The target is the flavodoxin IsiB from core chlorophytes.

Target sequence: MSFYQHGLFYSTSTGKTEEVADLIQEKIGSAAPQDIADVDVSSLASYDGLIVGAPTWNTGADSERSGTSWDDVLGNIAGLDLKGKPVAVFGLGDSIGYGEYFCDAMEELYSSFKASGAKMVGHWPADGYQHEDSKALLGDGSFCGLPLDQDNEDDKTEERIEGWVAQLKNEGF

Starting nanobody, numbered sequentially along its chain: DVQLQASGGGSVQAGGSLRLSCVASQNIFDKGSMGWYRQVPGSQRERVALISDRYIRHAGSVEGRFTISRDNAKNSIYLQMNNLKPEDSAVYYCRAKYGGSYWGQGTQVTVSS

Here is the predicted structure of the unmutated complex.
């Protein structure tokens, strides 16, 4: 199955999330990654499916505030009609330095896209991470998307992406 | 507040070369990244190339023809553009991502057939 009509969107403050998005695109064969700050959010509806990602941010304090460029558009995304469209989320986090807030911004993406009617896919097991707490943990104990730790575990990123891409294919992404 | 100054645009015949330069007001690569983007009227800006202390990437449409590079001592990046084609005509912008997003002023590149 070809994924070239699936969109890949990210926000980034220093470029780390952008670099991870390039690697995800190489593994899954999606459309070229785009910085959400540079796009009209209404264009997201034209893709067959979406991968969306956020950088590390120690926000946790305010609801619906990821501290990224996503903050400017999340309300608009929740108002889009993405009913049935598969959406997978990834996020960067620092499991040691910000272990109580590990990948919290990823949850804000998850919730906003879910509110738009999207079919959320790509939940990921919490086993093997060093976090203390995360808003991105679901009630069954899994993450709502793929957590990646470029600060402490960057040597695991490629294998985590490879496993996640295989899972997305099995989930009908 | 990061300031960026781009230069090196101009007019060339197809098959020619140009070298763009962008000077930052401070060191970017201790924590951030820089890149080149281009825009034709009526379209979004598109990423042409990206560089950081750990990463270099070129857009597929320019791979093999364009090369991004940096000179840390001069706080500068460059875009060497070889074998230029009319479809490369655009305003070129440098961008820094350093806790925020900063853009230089555009420099026009025009490639005539």
């Amino acid at each position: 199955m070809s994924f070239y009509q699936h969109g890949l969107f990210y926000s980034t403050s220093t470029g780390k999330t952008e670099e991870v998005a390039d690697l995800i695109q190489e593994k899954i064969g999606s459309a070229a990654p785009q910085d959400i700050a540079d796009v009209d959010v209404s264009s997201l509806a034209s893709y067959d499916g979406l991968i969306v990602g956020a950088p590390t941010w120690n926000t946790g304090a305010d609801s619906e505030r990821s501290g990224t460029s996503w903050d400017d558009v999340l309300g608009n995304i929740a108002g889009l009609d993405l009913k049935g469209k598969p959406v997978a989320v990834f996020g960067l986090g620092d499991s040691i330095g910000y272990g109580e807030y590990f990948c919290d911004a990823m949850e804000e993406l998850y919730s906003s896209f879910k509110a738009s009617g999207a079919k959320m896919v790509g939940h990921w097991p919490a086993d093997g991470y060093q976090h203390e707490d995360s808003k991105a943990l679901l009630g069954d104990g899994s993450f709502c998307g793929l957590p990646l730790d470029q600060d402490n575990e960057d040597d695991k990123t490629e294998e985590r992406i490879e496993g996640w891409v295989a899972q997305l294919k099995n989930e009908g992404f | 507040d990061v300031q960026l100054q781009a230069s090196g645009g101009g007019s060339v015949q197809a098959g020619g070369s140009l070298r763009l330069s962008c000077v930052a007001s401070q060191n970017i690569f201790d924590k951030g990244s820089m890149g080149w983007y281009r825009q034709v009227p009526g379209s979004q800006r598109e990423r042409v190339a990206l560089i950081s202390d750990r990463y270099i990437r070129h857009a597929g449409s320019v791979e093999g023809r364009f090369t991004i590079s940096r000179d840390n001592a001069k706080n500068s990046i460059y875009l060497q553009m070889n074998n230029l084609k009319p479809e490369d005509s655009a305003v070129y912008y440098c961008r820094a991502k350093y806790g925020g997003s900063y853009w230089g002023q555009g420099t026009q590149v025009t490639v005539s057939s």

All structures and outcomes described here are computed predictions, not measurements.

Predicted binding to the target after the replacement G to A at position 32 is greatly reduced relative to the parent, the best design so far. The binder's G32, in CDR1, only grazes target T14, yet adding a methyl group leaves no reliable binding pose. So light a contact does not explain the loss; the loop may need the small size or backbone freedom of glycine. The parent keeps G32.

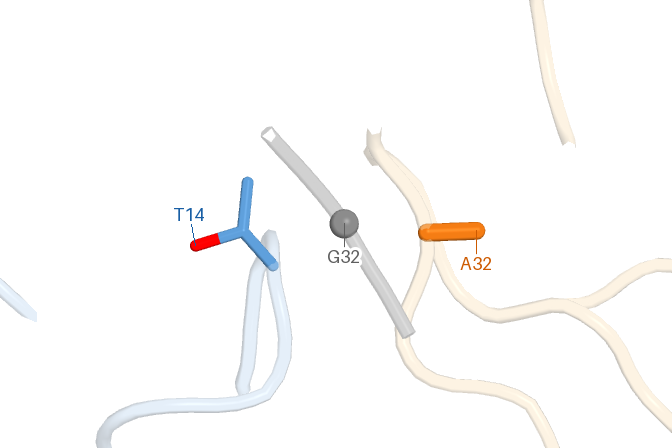
G to A at position 32 beside target T14, with the old side chain in gray, the new one in orange and the target in blue. Throughout, dashed lines are the polar contacts of just the one model drawn; the description keeps to bonds found in a majority of the models.

With R to K at position 54, in CDR2, the binder is predicted to bind about as well as the parent. The arginine lies against target K16 and E19 and forms a salt bridge with E19. Lysine keeps the charge but makes no lasting contact, and the binder's R47 also stops packing against target E18. These contacts therefore seem to add little here. With nothing gained, R54 stays.

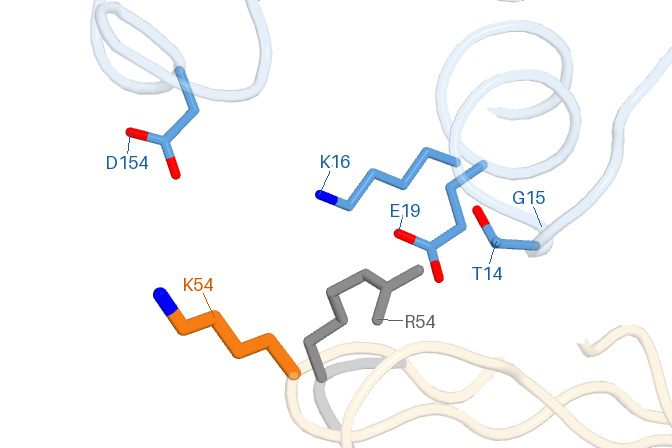
R to K at position 54, with target residues including K16 and E19.

The mutant with R to Y at position 95, in CDR3, is predicted to underperform the parent by a wide margin. The arginine forms salt bridges with target D35 and D38, whereas the mutant cannot be placed on the target with confidence. Tyrosine can donate a hydrogen bond, but a neutral ring is probably a poor substitute for a positive charge beside two carboxylates. R95 is retained.

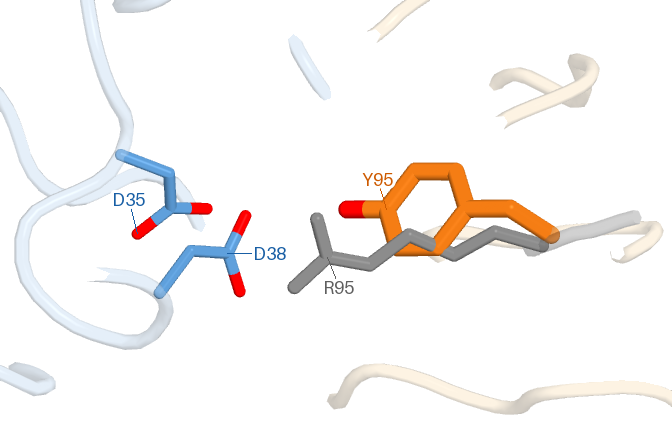
R to Y at position 95, overlaid on the parent's pose, with target D35 and D38.

Following R to Y at position 57 and G to A at position 99, the binder is expected to bind far more weakly. In the parent, R57 of CDR2 rests against target D22 and E26 and pairs its charge with E26, while G99 of CDR3 shares a backbone hydrogen bond with target S13. The mutant has no dependable pose. Losing a charge beside an acidic helix is a plausible cause, but this pair cannot separate the two effects. Neither replacement is kept.

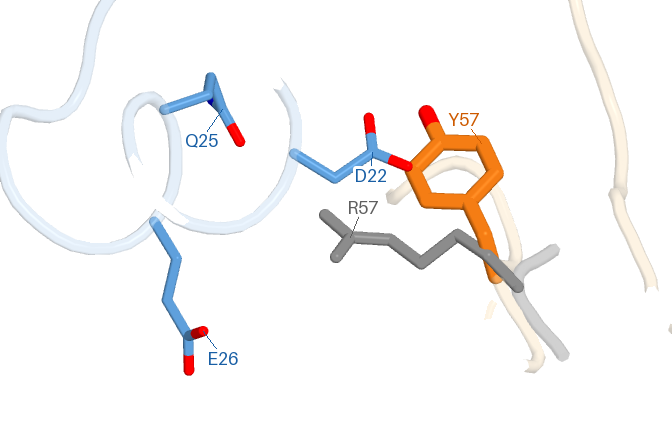
R to Y at position 57, with target D22, Q25 and E26.

Computed binding after S to Y at position 33 and R to F at position 95 is sharply reduced. The parent's S33, in CDR1, hydrogen-bonds to the backbone of target T14, and its R95 engages target D35 and D38. No convincing complex emerges for the mutant, which is discarded. Removing the arginine may be enough to account for this, as the earlier tyrosine at position 95 suggests, so little can be inferred about position 33.

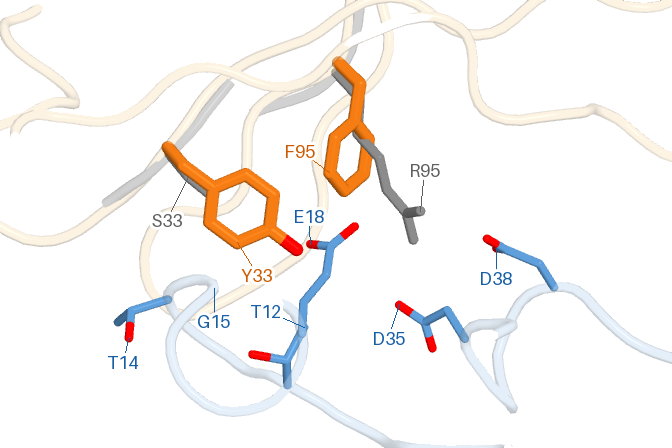
S to Y at position 33 and R to F at position 95, overlaid on the parent's pose, with target residues including T14, D35 and D38.

With G to F at position 32 and L to F at position 50, the binder is predicted to bind much more loosely. Its G32 lies at the fringe of target T14, and its L50, in CDR2, leans on target E18. With both phenylalanines present, the pose becomes uncertain. Either ring could crowd the interface, and the result with alanine already suggests little tolerance at position 32. The parent is unchanged.

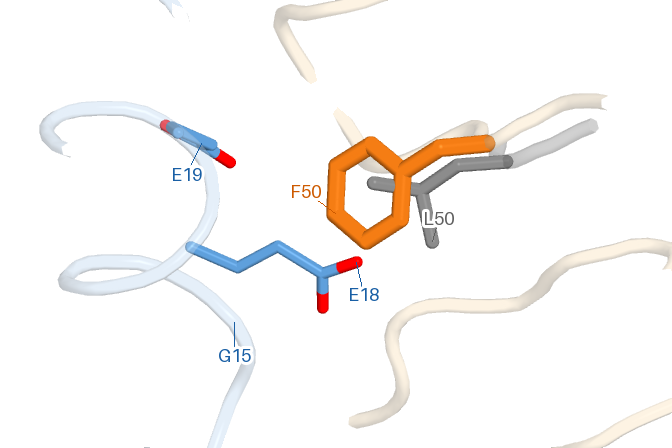
L to F at position 50, with target G15, E18 and E19.

The mutant with K to Q at position 97, in CDR3, falls far short of the parent in predicted binding. The lysine runs along target T12 and T14 and forms salt bridges with target E18 and D35. Glutamine, shorter and neutral, yields no trustworthy pose. It probably gives up the ionic contacts without supplying anything in exchange, and it is not adopted.

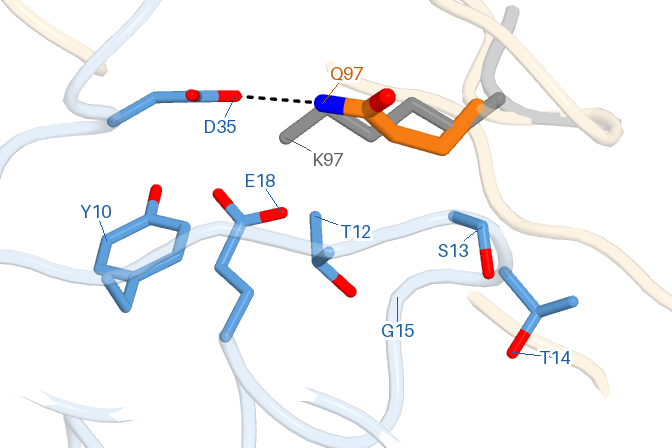
K to Q at position 97, with target residues including T12, T14, E18 and D35.

Following G to Y at position 99, the binder is predicted to bind more strongly. The backbone hydrogen bond to target S13 survives, and the new ring settles against target T14, although the binder's R47 no longer packs against target E18. The gain likely comes from covering the threonine with a broad surface, which glycine cannot offer. This mutant becomes the parent.

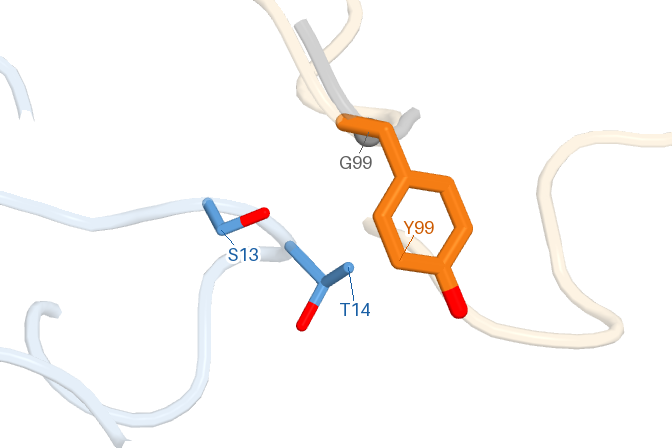
G to Y at position 99, with target S13 and T14.

Modelled binding after H to Y at position 58 and K to Y at position 97 is improved. Position 58, in CDR2, makes no persistent target contact with either side chain. At position 97, tyrosine preserves the packing against target T12 and T14 and trades the salt bridges to target E18 and D35 for a hydrogen bond to D35. The binder's R54 also loses its packing against target E19. A charge at position 97 is thus dispensable, perhaps because a ring fits the threonines well, but the gain cannot be assigned to either replacement alone. Both are carried forward.

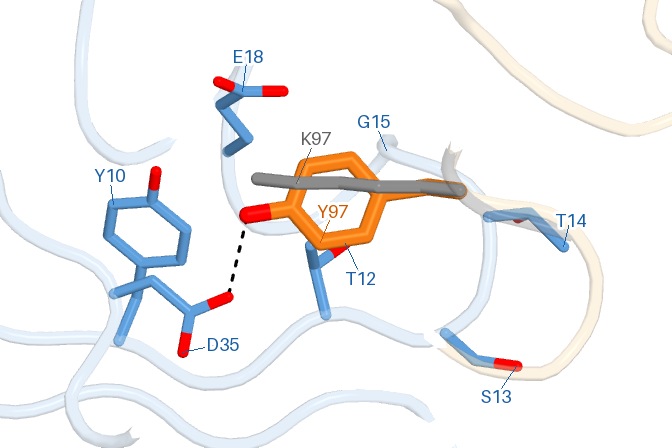
K to Y at position 97, with target residues including T12, T14, E18 and D35.

With Y to V at position 55, in CDR2, the binder is expected to bind more tightly. The tyrosine touches target E19 and D22 and hydrogen-bonds to D22, while valine touches only E19. Other binder residues adjust: R57 switches its salt bridge from target E26 to D22, Y97 gains contact with target G15, and R54 comes near the like charge of target K16. The smaller side chain may free D22 for the arginine and let the binder seat more closely, outweighing any repulsion. V55 passes into the parent.

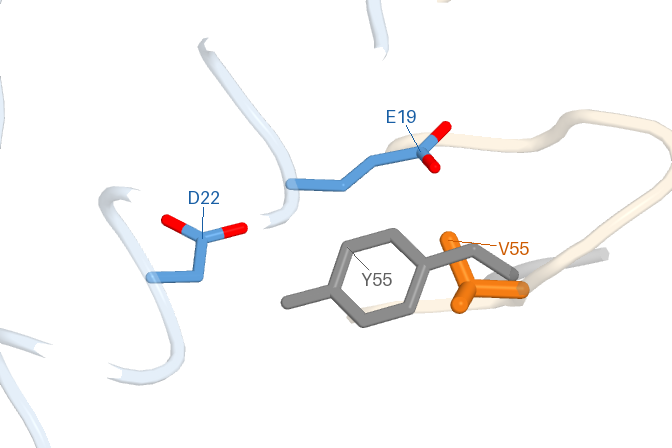
Y to V at position 55, with target E19 and D22.

The mutant with R to K at position 95 and Y to W at position 97 is computed to bind far less well than the parent. The arginine bridges target D35 and D38, and the tyrosine covers target T12, T14 and G15 while bonding to D35. The mutant finds no well-defined pose and is set aside. Lysine may lack the reach and hydrogen-bonding geometry of arginine, or tryptophan may be too bulky; the pair does not distinguish these possibilities.

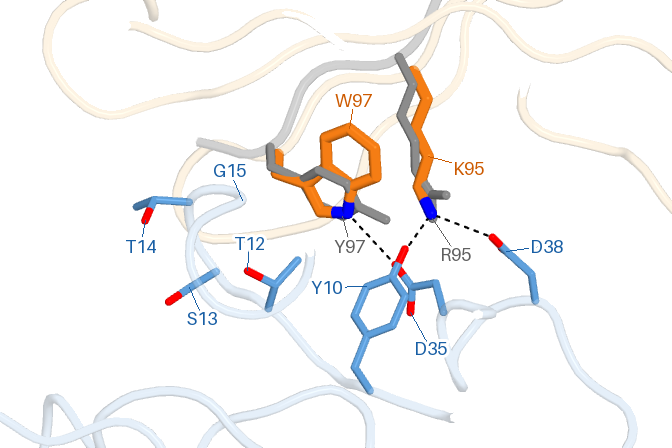
R to K at position 95 and Y to W at position 97, with target residues including T12, T14, D35 and D38.

Following Y to R at position 99, the binder is predicted to bind more weakly. Arginine maintains the backbone hydrogen bond to target S13 but loses the packing against target T14. Since glycine makes the same bond, the comparison supports the idea that tyrosine's advantage lies in its ring. The parent keeps Y99.

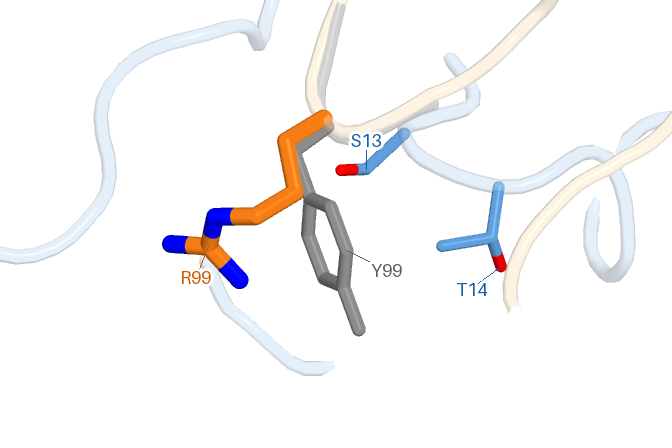
Y to R at position 99, with target S13 and T14.

Predicted binding after S to T at position 33 is greatly reduced. In this parent, S33 holds the backbone of target T14 through both its own backbone and its hydroxyl. Threonine also has a hydroxyl, yet the mutant cannot be positioned reliably. Where two backbones approach this closely, there is probably no room for an extra methyl group. S33 stays.

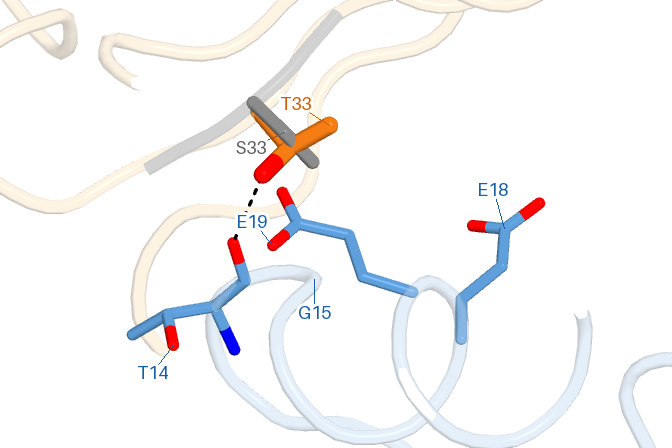
S to T at position 33, with target T14, G15, E18 and E19.

With R to T at position 95, the binder is modelled as binding much more loosely. Threonine is short and uncharged, so it cannot reproduce the salt bridges to target D35 and D38, and no credible pose results. Both a small and a large neutral residue now fare badly here, which points to the loss of arginine's contacts more than to crowding. The replacement is dropped.

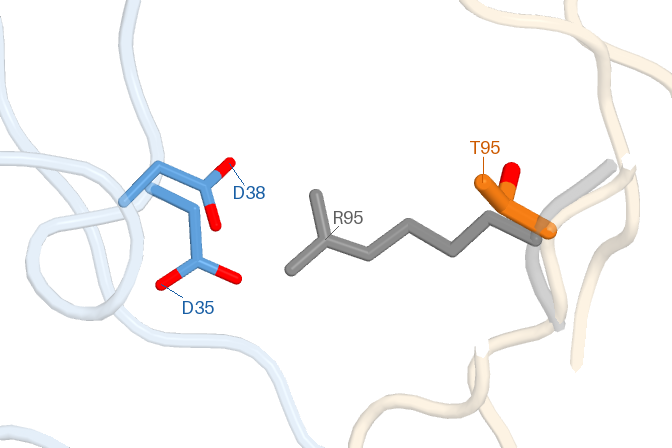
R to T at position 95, overlaid on the parent's pose, with target D35 and D38.

The mutant with V to N at position 55 and Y to T at position 99 greatly underperforms the parent in predicted binding. The valine rests on target E19, and the tyrosine covers target T14 while its backbone bonds to target S13. The mutant's placement is too uncertain for contacts to be assigned. The two small polar side chains may give up useful packing, though their separate costs are unknown. Neither is kept.

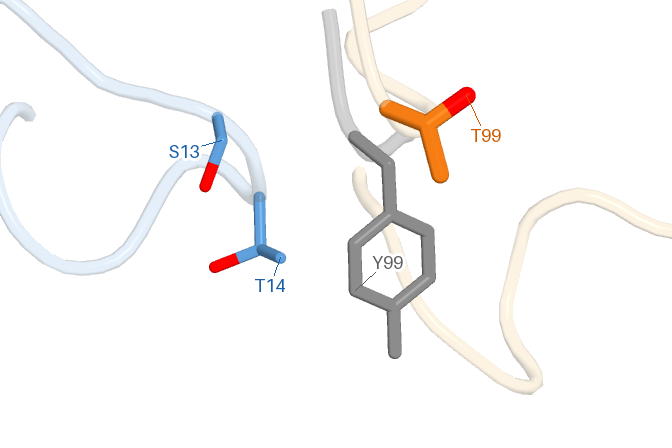
Y to T at position 99, with target S13 and T14.

Following R to Y at position 57, this time alone, the binder is expected to bind far more weakly. The replacement removes the salt bridge to target D22 and leaves no secure pose. This isolates an effect that the earlier pair could only suggest: the acidic helix appears to need a positive partner here. R57 is retained.

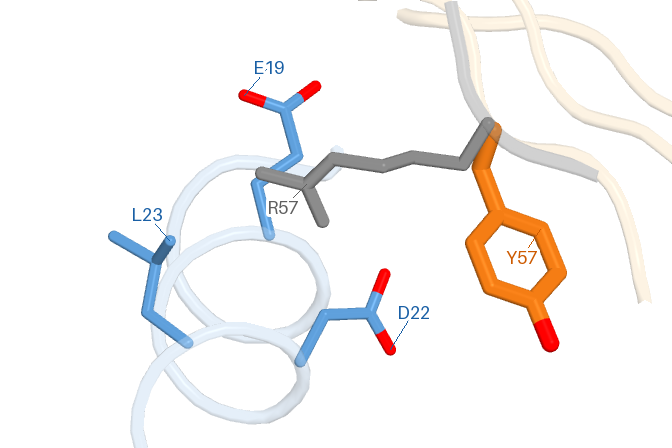
R to Y at position 57, overlaid on the parent's pose, with target E19, D22 and L23.

Computed binding after Y to Q at position 97 is reduced. Glutamine still lies against target T12 and T14, but loses the contact with target G15 and the hydrogen bond to target D35. A backbone hydrogen bond between the binder's G100 and target S13 also disappears. The rigid tyrosine may both reach the aspartate and steady the neighbouring part of CDR3, and it remains in the parent.

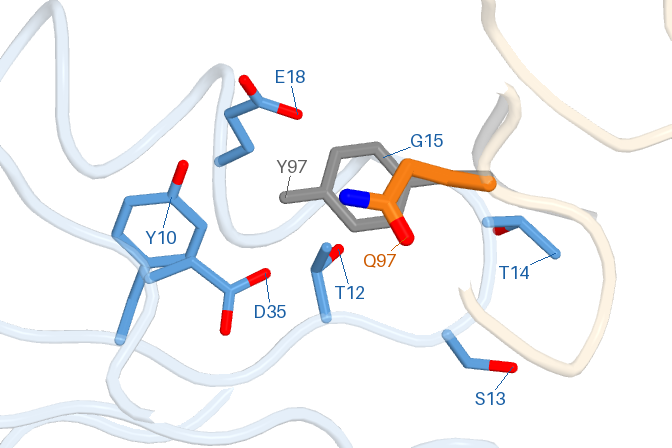
Y to Q at position 97, with target residues including T12, T14, G15 and D35.

With S to E at position 52, in CDR2, the binder is predicted to bind far more loosely. The serine hydrogen-bonds to target E19, whereas the mutant gives no reliable complex. A longer, negatively charged side chain probably both crowds and repels that glutamate. The parent keeps S52.

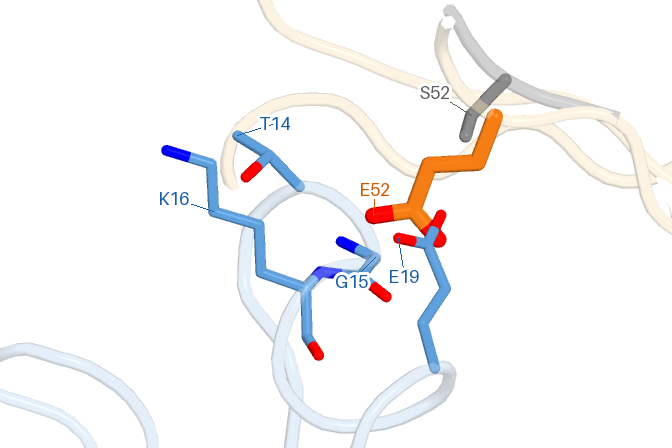
S to E at position 52, overlaid on the parent's pose, with target T14, G15, K16 and E19.

The best design overall carries Y to V at position 55, H to Y at position 58, K to Y at position 97 and G to Y at position 99. It is predicted to bind far better than the starting nanobody, and its interface is modelled with confidence.

Final sequence: DVQLQASGGGSVQAGGSLRLSCVASQNIFDKGSMGWYRQVPGSQRERVALISDRVIRYAGSVEGRFTISRDNAKNSIYLQMNNLKPEDSAVYYCRAYYYGSYWGQGTQVTVSS

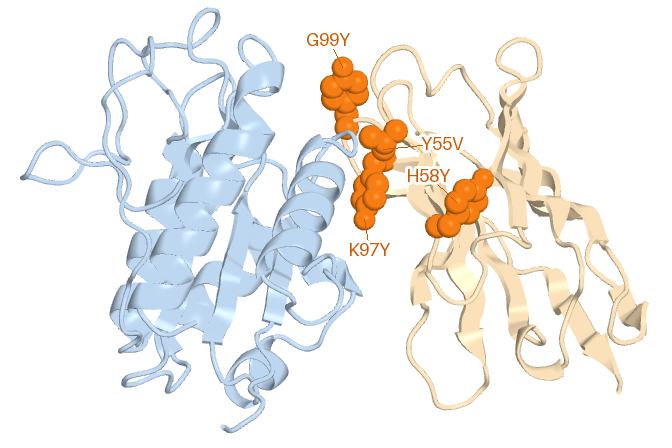
The whole final complex, with the target in pale blue, the binder in pale orange and the side chains that differ from the start as orange spheres.

The predictions favor a binder that meets this target's acidic residues with well-placed arginines. The binder's R95 pairs with target D35 and D38, and its R57 with target D22; neutral replacements at either position are very costly. Its R47 and R54 also form salt bridges to the acidic helix, although lysine serves about as well at position 54 and position 47 is untested. Beside target E19, the preferred binder residues are compact: a hydrogen-bonding serine at position 52, and valine over tyrosine at position 55.

Along the target loop from T12 to G15, the predictions favor close backbone pairing and aromatic packing. Binder positions 33, 99 and 100 supply the backbone hydrogen bonds, while tyrosines at positions 97 and 99 cover the threonines, the former also reaching target D35. The changes to avoid, on this computed evidence, are enlarging the binder's G32 or S33, removing the charge at position 57 or 95, exchanging the tyrosine at position 97 or 99 for a flexible polar side chain, and placing an acid at position 52, opposite target E19.